Client: The target is a NUDIX domain-containing protein from Hyphomicrobiales.

Target sequence: MSFRTRLFHLFFILTRPVTLGARAMVIDADERVLLVRHTYVPGWHLPGGGVEPGETALDCVIREVREEGNVVVDGEMVLHGLFHNNGASRRDHVAVYVCRTITRRAPKRPDREIAAADFFALDGLPEGTTPATRRRIEEWRTGHPPAARW

Starting binder sequence: SSRLRRIERYLPIIQIAEALKAAGEKIIKENAGGDPELVENAKLVVAMASVIIPLYTEDYKNSFKADQ

Consultant: All the structures and binding effects discussed here are computed predictions rather than measurements.

Client: What does M48L do to the binder?

Consultant: It is predicted to destabilize the complex greatly. M48, in the binder's second helix, rests against L7, F8 and F11 on a target helix. Leucine is also hydrophobic, but the model cannot place this variant reliably. Methionine's longer, unbranched chain may suit that surface better. The starting design remains the current lead.

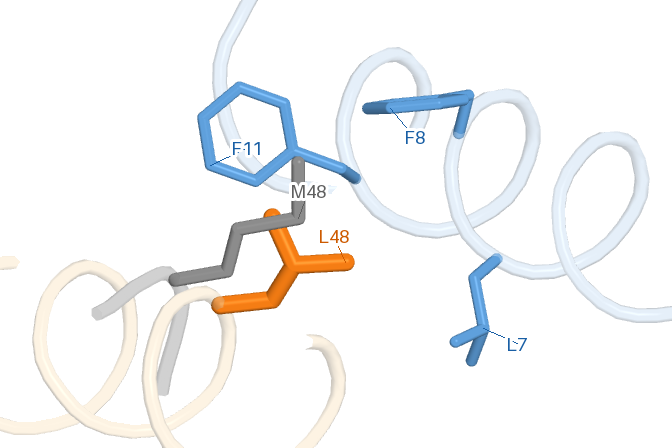
M48L beside target L7, F8 and F11, with the old side chain in gray, the new one in orange and target residues in blue. Dashes in these pictures mark polar contacts in a single prediction; a bond that most other predictions lack is treated as absent in the text.

Client: How about Y56F, further along that helix?

Consultant: Predicted binding is reduced. The binder's Y56 lies against target L14 and hydrogen bonds to its backbone. Phenylalanine keeps the ring but lacks the hydroxyl, and the variant's position on the target becomes uncertain. That suggests the hydrogen bond helps, so tyrosine stays.

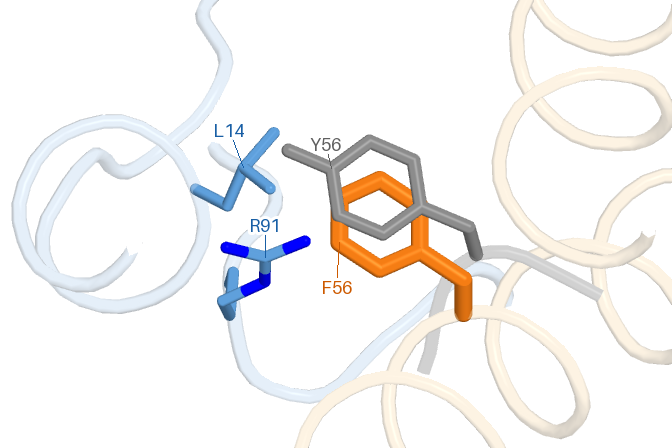
Y56F with target L14 and R91.

Client: And A66L, in the binder's tail?

Consultant: Predicted binding is essentially unchanged. Alanine touches V41 and P42 in a target loop, while leucine touches only P42. The extra bulk seems to find nothing more to grip, and the mutation is not kept.

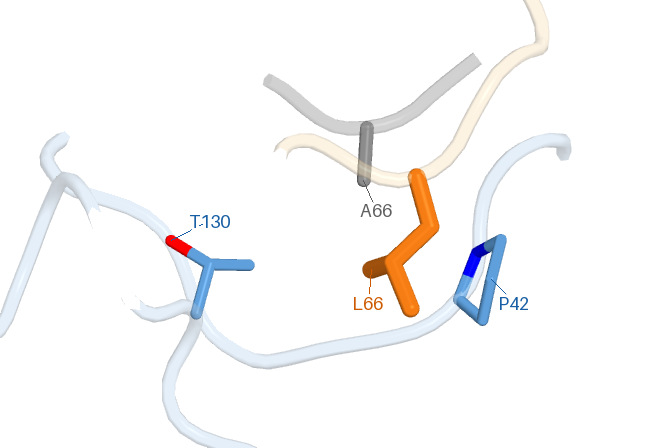
A66L near target P42 and T130, with the old binder overlaid on the new pose.

Client: What happens with L55K in the second helix?

Consultant: This variant is far less likely to bind, by the model. The binder's L55 sits against target T15 and R91, and with lysine no dependable binding arrangement emerges. A positive charge next to R91, replacing a hydrophobic contact, is a plausible cause. Leucine is retained.

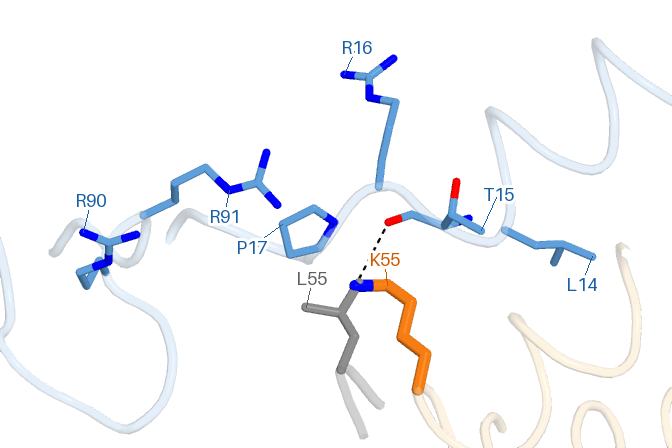
L55K among target L14, T15, R16, P17, R90 and R91.

Client: Does A17S, in the first helix, make a difference?

Consultant: Hardly any, as predicted binding stays about level. Neither alanine nor serine makes lasting contact with the target. Elsewhere, binder R9 gains a salt bridge to target E52, while binder R3 comes near the like-charged target R23. These shifts bring no net benefit, and the starting design is still the current lead.

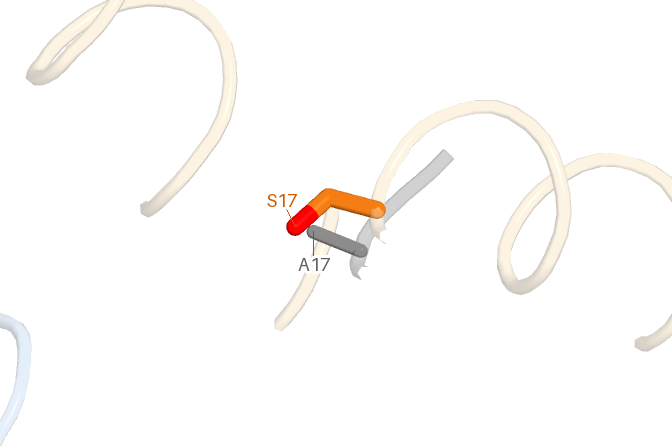
A17S, with no target residue near enough to be drawn.

Client: What about N41D in the second helix?

Consultant: It is predicted to stabilize the complex substantially. The binder's N41 touches target F3 and hydrogen bonds to target R4. Aspartate, almost the same size, keeps the F3 contact and forms a salt bridge with R4. Adding a complementary charge without disturbing the fit probably explains the gain, even though binder R3 again approaches target R23. This variant becomes the current lead, so the next mutations are made on top of N41D.

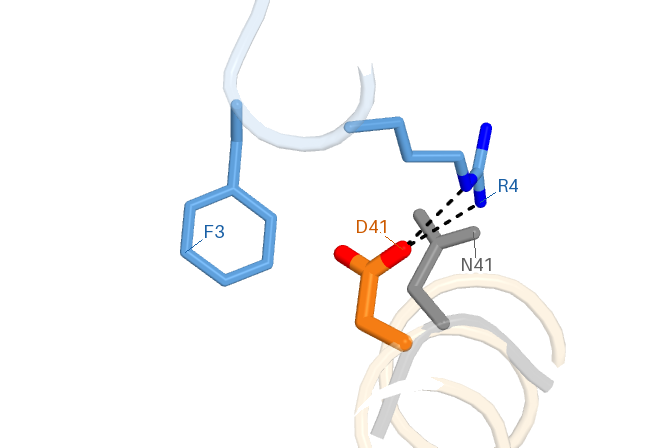
N41D with target F3 and R4.

Client: How does E8D fare in the first helix?

Consultant: It is expected to be a weaker binder. In the current lead, binder E8 forms a salt bridge with target R112. Aspartate has the same charge but is one carbon shorter, and apparently cannot reach. Binder R3 also loses touch with target V41, and binder R5 loses its salt bridge to target E52, though it escapes the like-charged R63. Glutamate stays.

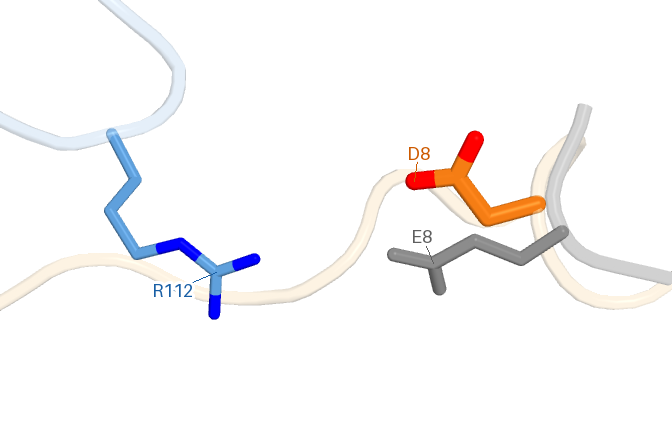
E8D with target R112.

Client: What does M48L do now that the binder carries D41?

Consultant: Predicted binding is reduced, though less severely than on the starting design. This time leucine is modelled against target L7, F8 and F11, just as methionine is. Binder V45 picks up target F3, while binder R3 loses target V41. The D41 salt bridge may help hold the helix in place, but touching the same residues need not mean fitting them equally well. M48 is kept.

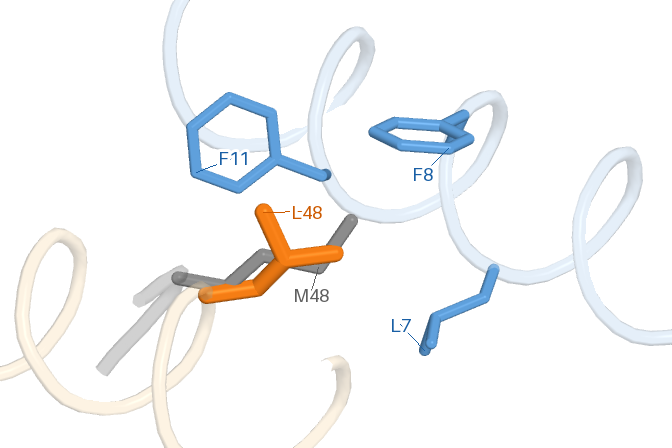
M48L in the D41 binder, with target L7, F8 and F11.

Client: And L11K, in the binder's first helix?

Consultant: By the model, it is much less likely to bind. Neither side chain consistently touches the target. Elsewhere, binder S2 gains contacts with target G50 and E64, and binder V45 with target F3, while binder R3 and N62 lose target V41 and G87, respectively. These changes do not explain so large a drop. Leucine might support the binder's own fold, and it stays.

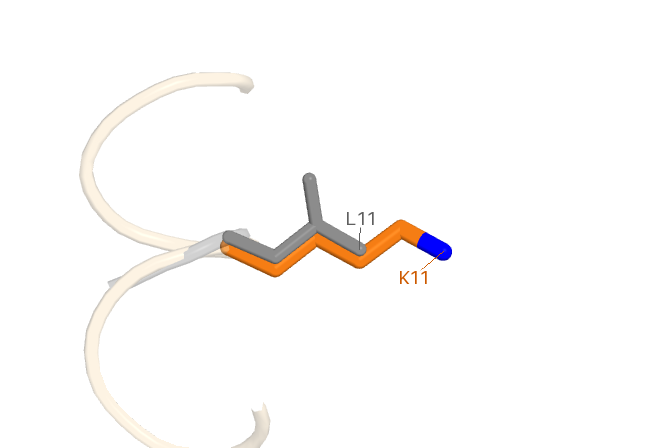
L11K, with the old binder overlaid on the new pose and no target residue close enough to show.

Client: What is the effect of D59H in the second helix?

Consultant: The mutation is predicted to destabilize the complex severely. The binder's D59 nestles against a target loop, hydrogen bonding to S89 and forming a salt bridge with R91. Histidine is bulkier and lacks the negative charge, and the model finds no convincing placement for the variant. Losing the charge pair is a likely reason, and D59 remains.

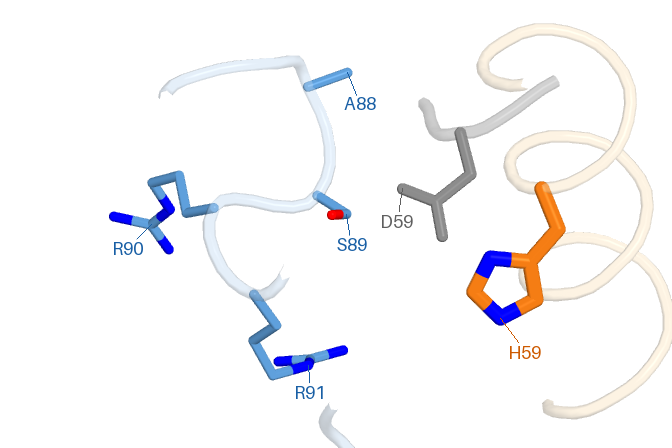
D59H beside target A88, S89, R90 and R91.

Client: How does the binder take M48I?

Consultant: Predicted binding is sharply reduced. Where methionine meets target L7, F8 and F11, isoleucine yields no trustworthy model of the complex. Like leucine, it is branched and has less reach, so hydrophobicity alone seems insufficient here. The mutation is dropped.

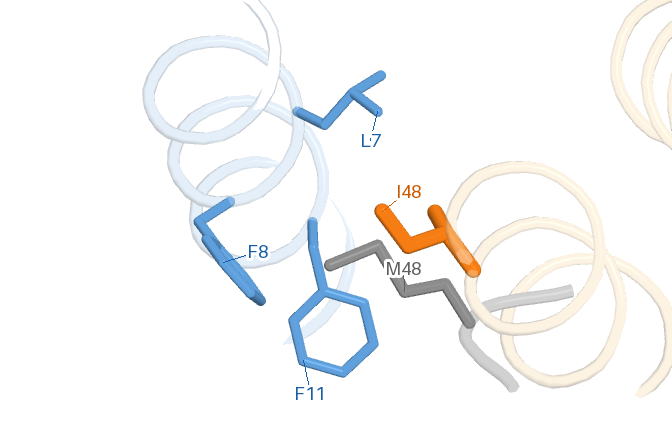
M48I with target L7, F8 and F11.

Client: And M48Y?

Consultant: That variant is expected to be a far weaker binder. A ring could in principle stack with target F8 or F11, yet how this variant would sit on the target is unresolved. Taken together, leucine, isoleucine and tyrosine suggest that the patch favors methionine's slender, flexible shape. The current lead keeps M48.

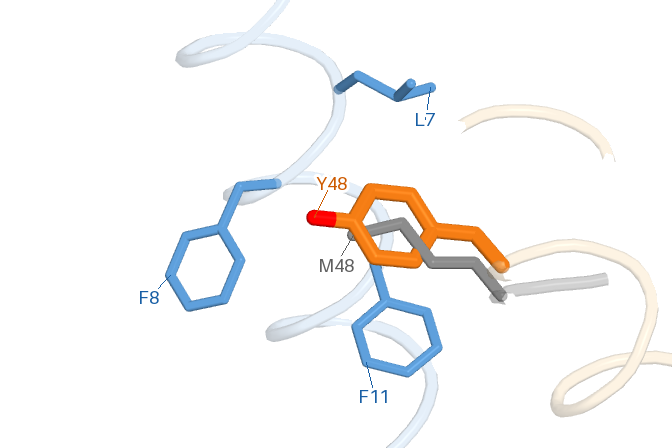
M48Y with target L7, F8 and F11.

Client: What about E58Q, also in the second helix?

Consultant: A large destabilization of the complex is predicted. Binder E58 forms a salt bridge with target R90, whereas glutamine, similar in size but neutral, only grazes target A88. Binder S2 gains contacts with target G50 and E64, but binder R3, L4 and A66 lose target V41, Y40 and P42, respectively. The negative charge appears to matter beside this arginine-bearing loop, so E58 stays.

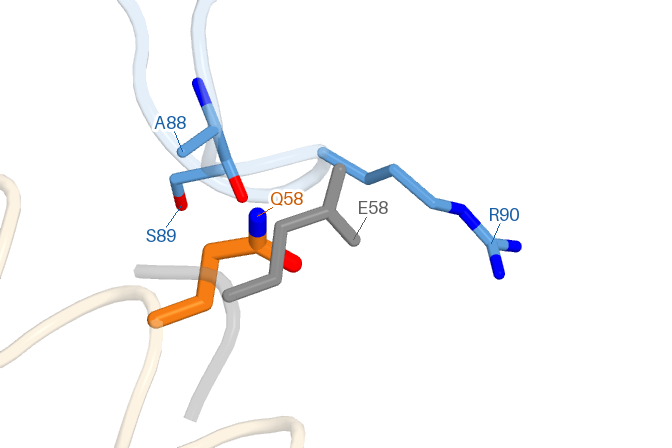
E58Q near target A88, S89 and R90.

Client: How does L44R turn out?

Consultant: It is far less likely to bind, according to the model. L44, in the binder's second helix, fits against target R4, L7 and F8. With arginine, the predicted docking is unreliable. The mutation probably pushes a charge into a hydrophobic patch and repels target R4 as well. It is not carried forward.

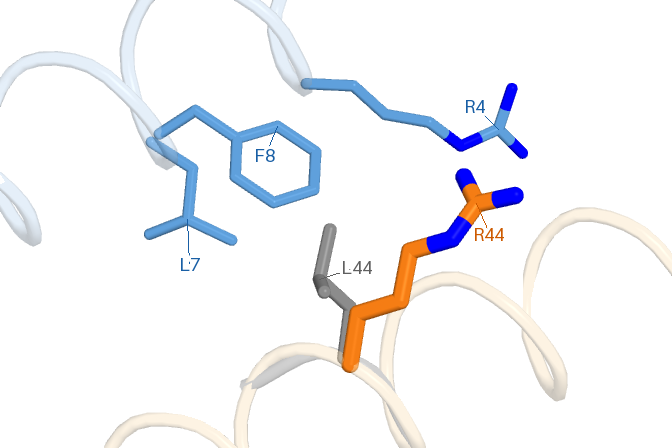
L44R with target R4, L7 and F8, the variant overlaid on the earlier design's pose.

Client: What does D59M do?

Consultant: Predicted binding falls steeply. Methionine cannot reproduce aspartate's hydrogen bond to target S89 or its salt bridge with R91, and the variant has no well-defined position on the target. Histidine and methionine differ greatly, yet both are larger and lack a negative charge, which points to a need for a compact acidic residue. D59 is retained.

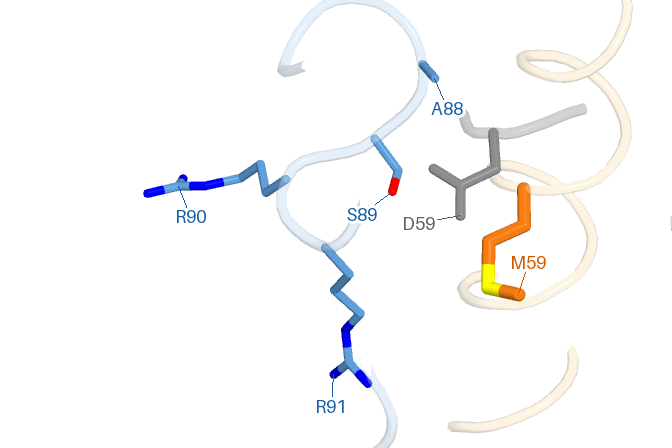
D59M beside target A88, S89, R90 and R91.

Client: And Y10K, in the first helix?

Consultant: This variant is expected to be a stronger binder. The binder's Y10 only brushes target R91, and lysine has no persistent partner on the target. Binder S2 gains contacts with target G50 and E52, and its backbone hydrogen bonds to target E64. Meanwhile, binder R3 loses target V41, and binder N62 loses a hydrogen bond to the backbone of target A88. Similar S2 shifts accompany L11K and E58Q, so the contacts do not clearly explain the gain. Y10K joins N41D in the current lead.

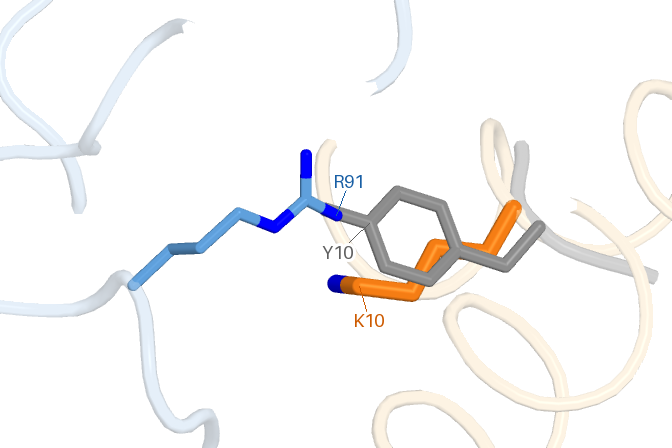
Y10K with target R91.

Client: What about I7K in the same helix?

Consultant: The model makes it much less likely to bind. Binder I7 leans against Y40 in a target loop, and the lysine variant cannot be placed with any assurance. A branched hydrophobic side chain presumably covers that ring better than a flexible, charged one. Isoleucine stays.

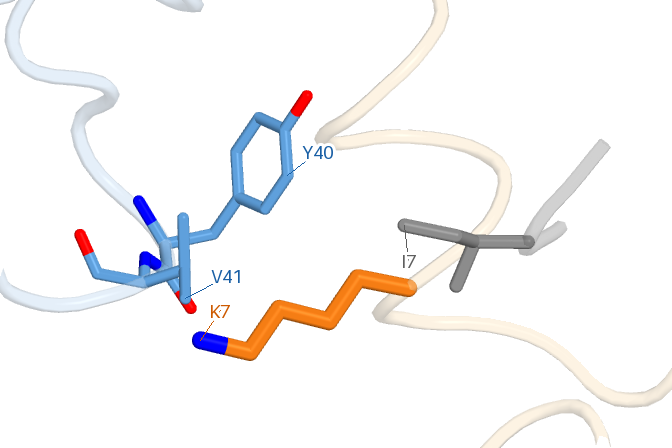
I7K with target Y40 and V41, the variant overlaid on the earlier design's pose.

Client: Which design is best overall?

Consultant: The one carrying N41D and Y10K. It is expected to be a much stronger binder than the starting design, and the model is confident about its interface.

Final binder sequence: SSRLRRIERKLPIIQIAEALKAAGEKIIKENAGGDPELVEDAKLVVAMASVIIPLYTEDYKNSFKADQ

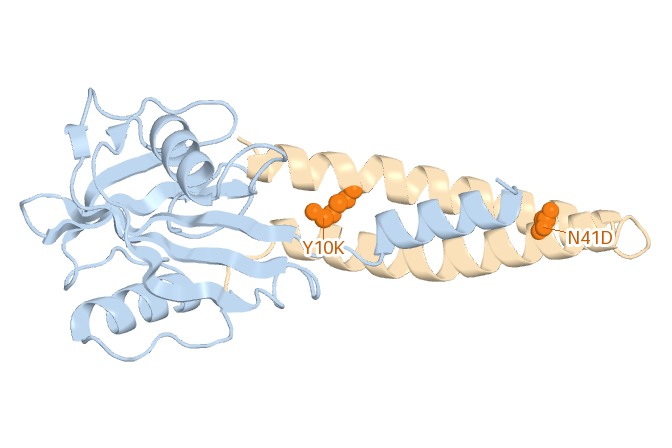
The whole final complex, with the target in pale blue, the binder in pale orange and the side chains that differ from the start as orange spheres.

Client: So what does this target want from a binder?

Consultant: The predictions favor a hydrophobic stripe on the binder's second helix, with acidic residues at either end. Binder L44, V45, M48, V51, I52 and L55 cover the target's helical face from L7 to T15, although 45, 51 and 52 are not varied here. Methionine is preferred at 48, and tyrosine at 56, where it can hydrogen bond to the backbone of target L14. At one end, binder D41 pairs with target R4, the largest predicted gain. At the other, the predictions favor binder E58 and D59 facing the target loop that holds S89, R90 and R91.

In the binder's first helix, they favor hydrophobic I7 against target Y40, the longer glutamate at 8, and leucine at 11 despite its lack of direct contact. Lysine is preferred to tyrosine at 10, for unclear reasons. Binder R5 and R9 also form salt bridges with target E52 in the final model, while the substitutions tried at 17 and 66 make little difference.

The changes to avoid, by these predictions, are positive charges at binder positions 7, 11, 44 and 55, branched or aromatic replacements for M48, removing the Y56 hydroxyl, shortening E8, and taking the negative charge from 58 or 59.